# Shaping a nanobody against an SgcJ/EcaC family oxidoreductase

How can a binder cover a greasy patch while accommodating the polar groups around it? This site on an SgcJ/EcaC family oxidoreductase from an Actinomycetes bacterium sets methionines, leucines and aromatic rings beside glutamine and acidic side chains, which are costly to bury without partners.

Target sequence: MTVAEVDAVAQAFHDGVANRDAAGLASLYAENGRFLPAGMEPCEGRTEIQSAMQQLLDMGARSLDVEPLDVREAGDMTIEYGRYTLGIEPEGGEAMTEIGKYVVVHEAQQDGSTKIVLDIFNSNTPAG

Starting nanobody: EVQLVESGGGLVQAGGSLRLSCVASGIDLSKNPLAWYRQPPGNERDWVATIFLGFKIYADSVKGRFTVSRDNAKNTLYLQMNSLEPEDTATYYCWDKTNEIWGQGTLVTVSS

In silico complex, binder last:
């Protein structure tokens, strides 16, 4: 992927959260993609990922900034390490910010698009 | 039938600690967004803490003193409450966002 293509995906995450578009967020992933939150089993496939994105929005996510920090190509794959900043306003609570890091693997698809096949992330906030 | 049952409340002196538990029956909590709320006497329910998608978030009034956690093997949500203050006196409720169900509550009284 080019730098412009990586930045376009980062913008799509930002816009998907801002527009409360769980289906749009899930569409960034391959049909067989995996979304790997800490402390739970993987979300496997676009349907489960859309459900997880809807949970994120329902729990008060209002903004998501994605900052790619290192991008490496390996054949059909692009490996991306970066930082995220998630703005959350929980029901009945005050606005807050969660900062963390991720590793995402993009894979070229047969139709010429590029989709996320693996997404692992975790918060920089101590687990407790 | 799906139920959430809180326990671990009681009378504690200021500066003390309690651990609340919320055990589910009839559902698996492991992927659900879960929260603790509290209702002080004569007041509305206030949000305390939430755990979802690997995130743990807290109301400012409890940050640094309270820790939310889950044990998926026991189907249980926890709230560890340290450095308790009289203002923490309330009935504490767990909530499962996915199924939109509340527990019956457990009373915490913090004496000065």
């Amino acid at each position: 992927m080019t730098v412009a293509e990586v930045d376009a995906v980062a913008q799509a995450f930002h816009d998907g959260v801002a527009n409360r578009d769980a289906a749009g967020l899930a569409s960034l992933y391959a049909e067989n993609g995996r979304f790997l939150p800490a402390g739970m089993e993987p979300c496997e496939g676009r349907t489960e990922i859309q459900s997880a994105m809807q949970q994120l929005l329902d729990m008060g996510a209002r903004s998501l900034d994605v900052e790619p920090l290192d991008v490496r190509e390996a054949g059909d794959m692009t490996i991306e390490y970066g930082r995220y900043t998630l703005g959350i306003e929980p029901e009945g609570g005050e606005a807050m910010t969660e900062i963390g890091k991720y590793v995402v693997v993009h894979e070229a698809q047969q139709d010429g698009s590029t989709k996320i096949v693996l997404d692992i992330f975790n918060s920089n906030t101590p687990a407790g | 039938e799906v139920q959430l049952v809180e326990s671990g409340g009681g009378l504690v002196q200021a500066g003390g600690s309690l651990r609340l538990s919320c055990v589910a029956s009839g559902i698996d909590l492991s992927k659900n967004p879960l929260a603790w709320y509290r209702q002080p006497p004569g007041n509305e329910r206030d949000w305390v803490a939430t755990i979802f998608l690997g995130f743990k978030i807290y109301a400012d009034s409890v940050k640094g003193r309270f820790t939310v956690s889950r044990d998926n093997a026991k189907n249980t949500l926890y709230l560890q409450m340290n450095s308790l203050e009289p203002e923490d006196t309330a009935t504490y409720y767990c909530w499962d966002k996915t199924n939109e169900i509340w527990g019956q509550g457990t009373l915490v009284t913090v004496s000065s």

All structures and shifts in binding here come from computation, not measurement. Each design is compared with the parent sequence, meaning the best so far. Numbering runs sequentially along each chain rather than by an antibody scheme.

## 1. G54K

Can lysine replace the binder's CDR2 Gly54, which grazes target Ala38? The change is predicted to be severely damaging and is dropped. No reliable pose emerges, so contacts cannot explain why.

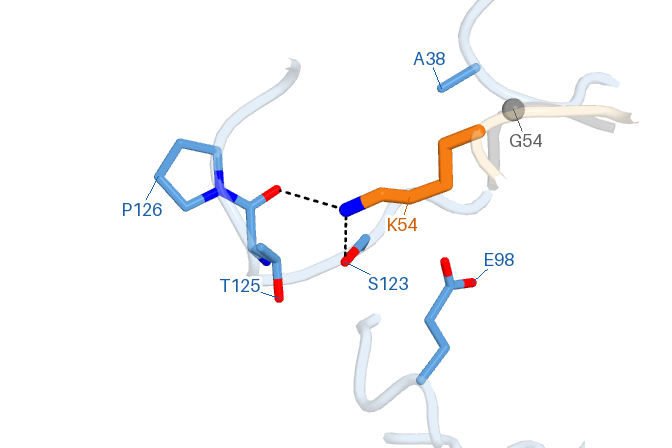
G54K near target Ala38, Glu98 and Ser123, with the old side chain gray, the new one orange and target residues blue. Only one of the repeated predictions is pictured each time, with dashes for its possible hydrogen bonds; the text counts only contacts that most of the models share.

## 2. G54K+K56F

What if that lysine comes with phenylalanine at CDR2 Lys56, which hydrogen-bonds to the backbone of target Ala127? The pair ranks far lower and is discarded. Its pose is uncertain, but G54K alone could account for the loss.

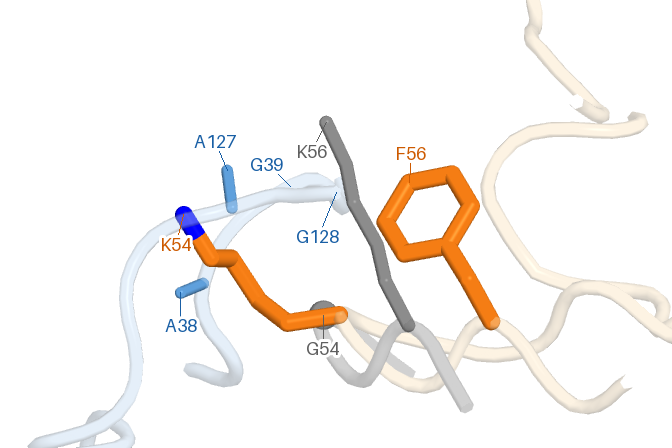
G54K+K56F near target Ala38, Gly39, Ala127 and Gly128.

## 3. F55I+K56T

CDR2 Phe55 lies against target Leu56, Tyr84, Leu86, Glu98, Phe121 and Ser123. What happens when it shrinks and binder Lys56, the partner of target Ala127, becomes threonine?

The pair is predicted to be tolerated without gain, so the parent sequence stays. Ile55 retains only target Glu98, and Thr56 brushes target Met96. A smaller hydrophobic residue may suffice at 55.

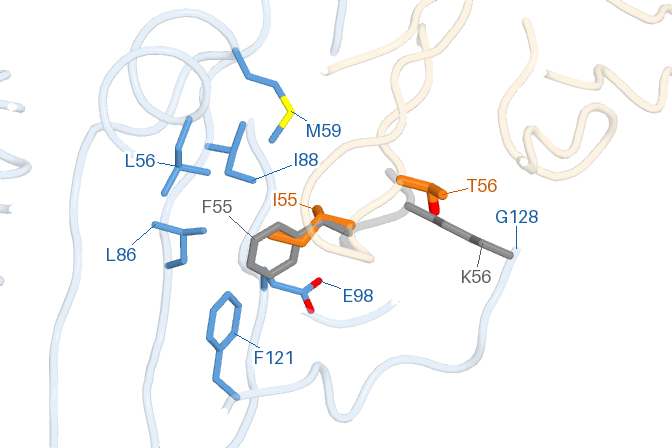
F55I+K56T near target Leu56, Leu86, Glu98 and Phe121.

## 4. G54Q+Y58R

In CDR2, Gly54 skims target Ala38 and Tyr58 has no lasting partner. How do glutamine and arginine compare?

The design ranks about level and is not kept. Gln54 hydrogen-bonds to target Tyr84, Glu98 and the Ala38 backbone, while Arg58 forms a salt bridge with target Glu94. The cost of shedding water, and binder Lys56's lost hydrogen bond, may offset these gains.

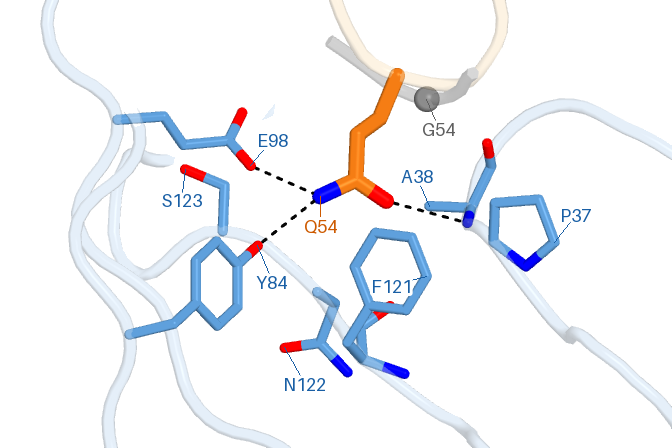
G54Q among target Ala38, Tyr84, Glu98 and Phe121.

## 5. T98K

Does lysine make a difference at CDR3 Thr98, which lacks a consistent target contact? The ranking hardly moves, and the parent sequence stands. Lys98 rests against target Gln55, apparently adding little here.

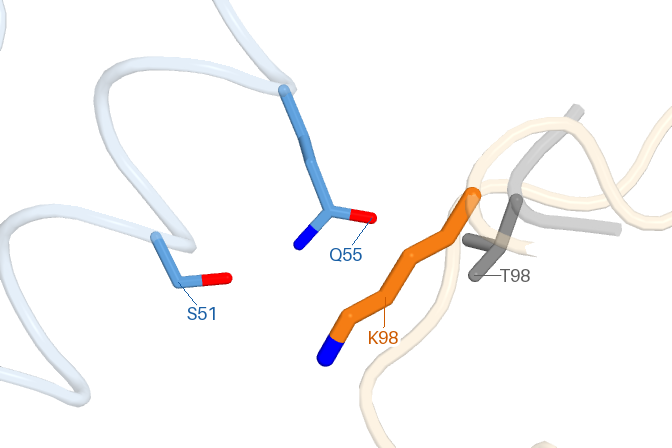
T98K beside target Ser51 and Gln55.

## 6. Y58S+K97R

CDR2 Tyr58 has no steady partner, and CDR3 Lys97 just reaches target Asp58. What do serine and arginine do?

Together they are predicted to be neutral, and neither is retained. Ser58 grazes target Met96, and Arg97 target Asp58 and Met59, probably too lightly to matter.

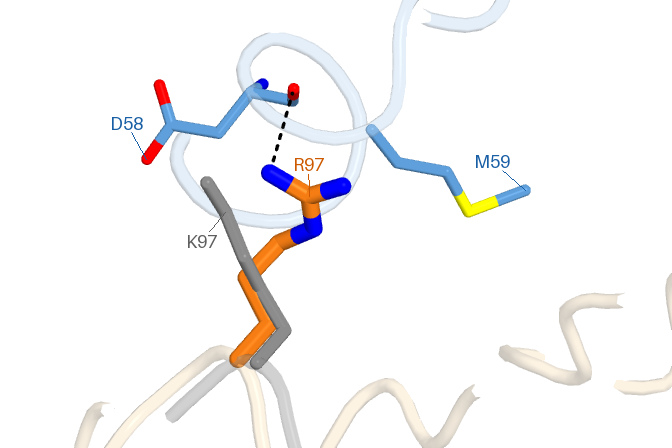
K97R beside target Asp58 and Met59.

## 7. G54H+I57Y

How does CDR2 respond to rings at Gly54, beside target Ala38, and Ile57, which sits against target Ile88, Pro90 and Met96?

The design badly underperforms in silico and is set aside. It has no dependable pose; crowding is plausible, but neither change can be singled out.

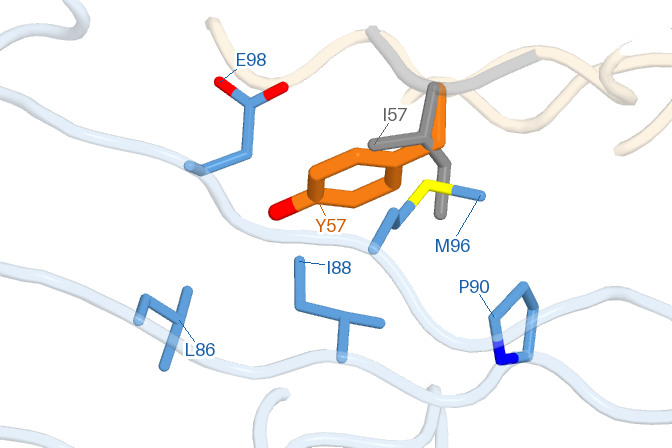
I57Y overlaid on the parent's pose, near target Ile88, Pro90 and Met96.

## 8. P33L

What follows when CDR1 Pro33, lying against target Gln55, becomes leucine? The change is predicted to stabilize the complex and enters the parent sequence.

Leu33 touches target Gln55 and Met59, and its backbone hydrogen-bonds to Gln55. Unlike proline, leucine has a backbone NH to donate, which may explain the gain along with the added nonpolar contact. Nearby, binder Phe52 trades target Met59 for Met40.

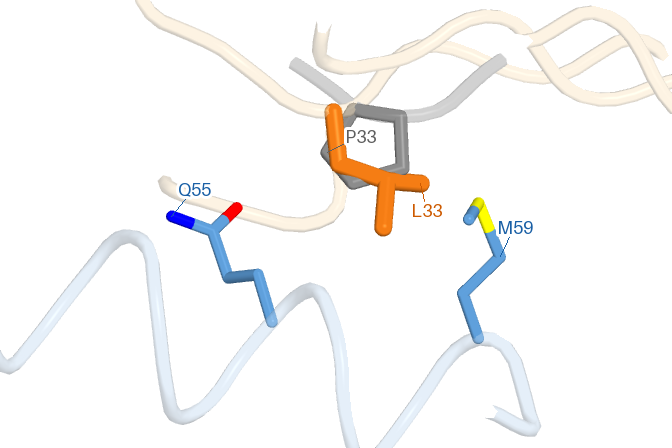
P33L beside target Gln55 and Met59.

## 9. K56L

CDR2 Lys56 now only brushes target Met96; does leucine alter anything? The design ranks much the same and is not adopted. Leu56 meets target Ala127, but this position seems to contribute little with either side chain.

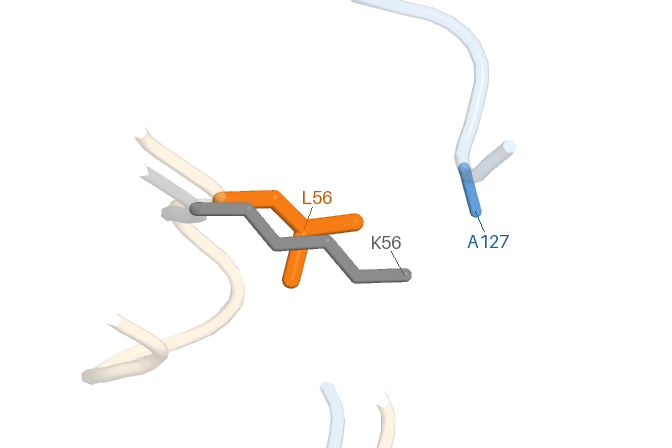
K56L beside target Ala127.

## 10. F52W

CDR2 Phe52 nestles among target Met40, Ala52, Gln55 and Leu56. How does tryptophan fare there?

It is predicted to destabilize the complex greatly, so phenylalanine stays. Without a trustworthy pose, one can only suspect that the double ring is too broad to fit against the target helix.

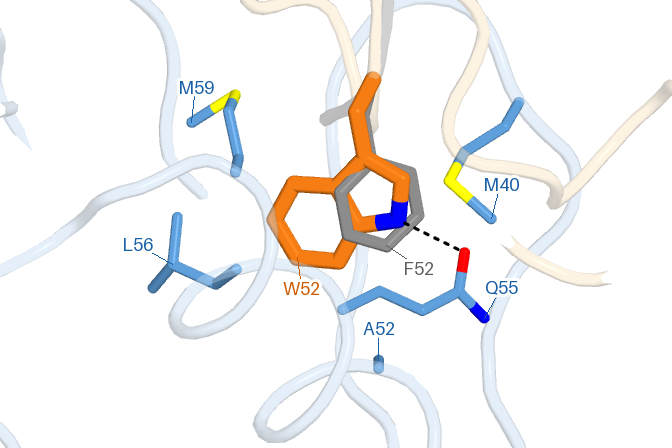
F52W among target Met40, Ala52, Gln55 and Leu56.

## 11. L33I+L53Y

Binder Leu33 engages target Gln55 and Met59, while CDR2 Leu53 contacts target Phe35, Pro37, Met40 and Leu56. What comes of replacing both?

The design ranks far worse, and both leucines remain. No convincing pose is found. Branching near the backbone at 33 or extra bulk at 53 could be responsible.

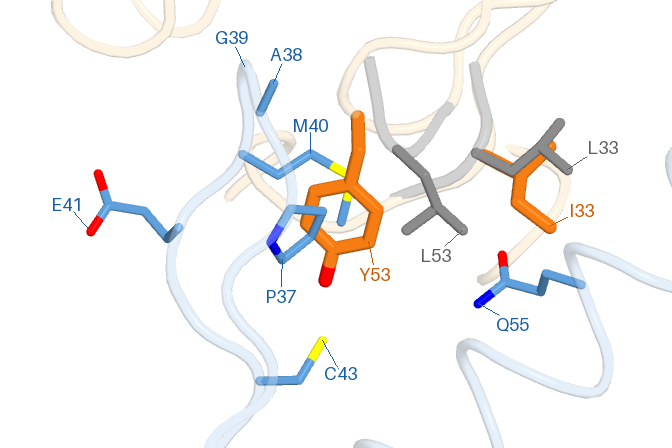
L33I+L53Y overlaid on the parent's pose, near target Pro37, Met40 and Gln55.

## 12. K97N

CDR3 Lys97 now forms a salt bridge with target Asp58. What is the effect of a shorter, neutral asparagine?

This design outperforms in silico and becomes the parent sequence. Asn97 hydrogen-bonds to target Asp58, and binder Lys31 regains target Met40. A short amide may cost less to immobilize than a flexible lysine.

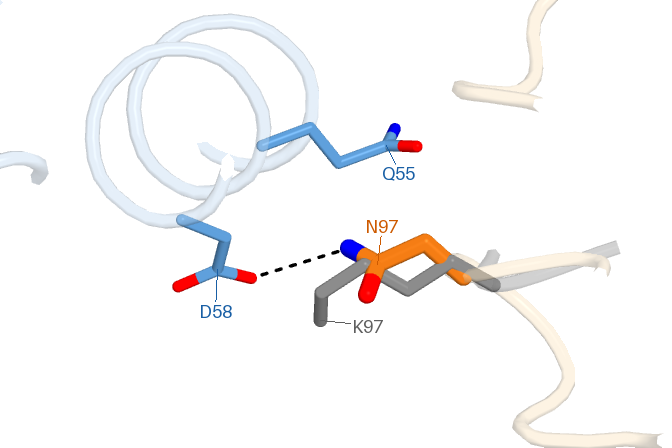
K97N beside target Gln55 and Asp58.

## 13. S30D+T98K

CDR1 Ser30 lightly touches target Met40 and Glu41, and CDR3 Thr98 now hydrogen-bonds to target Gln55. What if both become charged?

The pair is predicted to be advantageous and is carried forward. Asp30 settles against target Met40 and Glu41, hydrogen-bonding to the latter's backbone, while Lys98 lies along target Gln55. Binder Lys31 also gains target Cys43 and Gln55, suggesting a better seated CDR1. T98K was neutral in an earlier parent sequence, but neither change is isolated in this one.

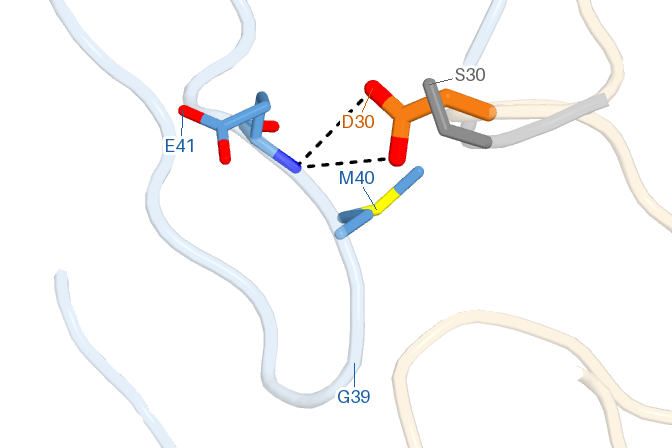
S30D beside target Gly39, Met40 and Glu41.

## 14. F52Y

Does a hydroxyl matter on binder Phe52, now against target Ala52, Gln55, Leu56 and Met59? The change is predicted to be tolerated, with no advantage, and is left out.

Tyr52 keeps those contacts and hydrogen-bonds to the backbone of target Ala52, perhaps just repaying the cost of burying its hydroxyl.

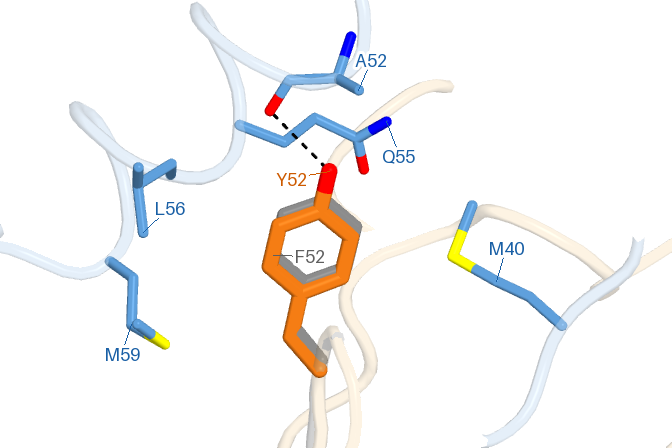
F52Y among target Ala52, Gln55, Leu56 and Met59.

## 15. F55H

Binder Phe55 currently touches target Tyr84, Leu86, Glu98 and Ser123. How does a smaller, polar ring compare?

Histidine ranks much lower and is rejected. It hydrogen-bonds to target Glu98 and meets Met59 but leaves the other partners, while binder Gly54 loses its backbone bond to target Ala38. Since isoleucine was tolerated alongside K56T, polarity is a likelier problem than size.

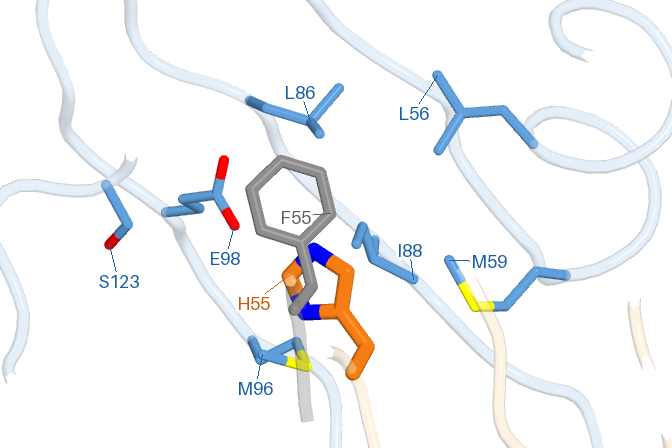
F55H near target Met59, Leu86, Glu98 and Ser123.

## 16. L53Y

What does tyrosine alone do at binder Leu53, now among target Pro37, Met40, Leu56 and Phe121? It is predicted to be strongly damaging, so leucine stays.

Tyr53 keeps the same partners, but binder Phe55 loses target Tyr84 and Ser123, and binder Ile57 loses target Ile88. The larger ring may displace the rest of CDR2.

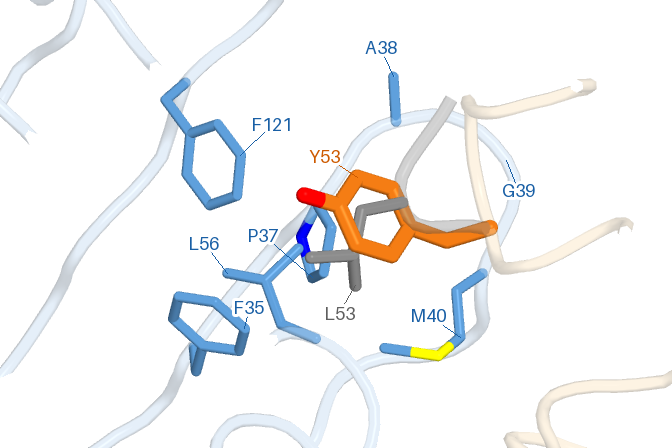
L53Y among target Pro37, Met40, Leu56 and Phe121.

## 17. N97S+K98T

In CDR3, Asn97 hydrogen-bonds to target Asp58 and Lys98 leans on target Gln55. Can small hydroxyl side chains take their places?

The pair ranks far below the parent sequence and is dropped. Thr98 hydrogen-bonds to target Gln55, but Ser97 has no stable partner. Losing target Asp58 is a plausible cause, although the changes are not separated.

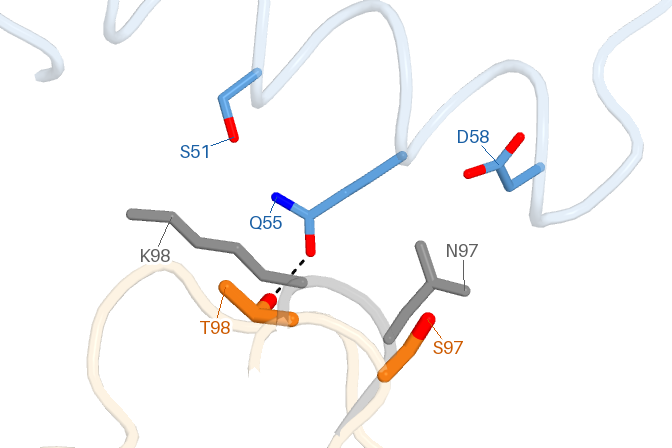
N97S+K98T near target Ser51, Gln55 and Asp58.

## What this target wants from a binder

The best design is number 13, carrying S30D+P33L+K97N+T98K. It ranks far higher than the starting nanobody, and its interface is predicted with confidence.

Final sequence: EVQLVESGGGLVQAGGSLRLSCVASGIDLDKNLLAWYRQPPGNERDWVATIFLGFKIYADSVKGRFTVSRDNAKNTLYLQMNSLEPEDTATYYCWDNKNEIWGQGTLVTVSS

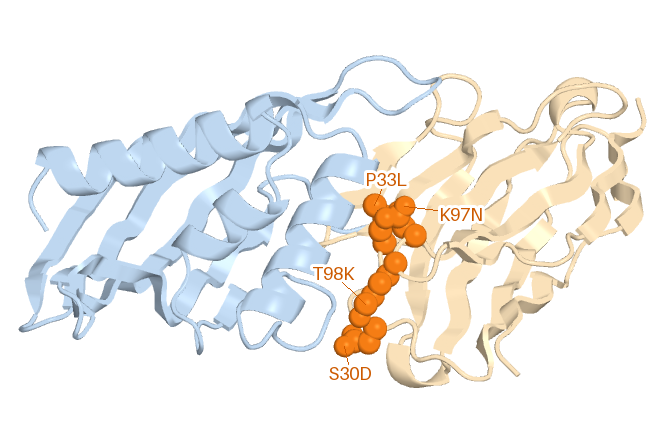
The final complex, with the target pale blue, the binder pale orange and the side chains of S30D+P33L+K97N+T98K as orange spheres.

The predictions favor a closely fitted hydrophobic center in CDR2: phenylalanine or tyrosine at 52 against the target helix, leucine at 53 by target Pro37 and Met40, and a nonpolar residue at 55 facing the strands. Binder Ile57 and framework Trp47 extend this surface to target Pro90, though neither is tested alone.

Around that center, they favor leucine at binder position 33 for target Gln55 and Met59, asparagine at 97 for target Asp58, and binder Asp30 together with Lys98. Binder positions 56 and 58 appear permissive.

They disfavor tryptophan at 52, tyrosine at 53, lysine at 54 and histidine at 55, as well as G54H+I57Y and N97S+K98T. Extra hydrogen bonds do not guarantee better predicted binding, so add them where the hydrophobic center can stay seated.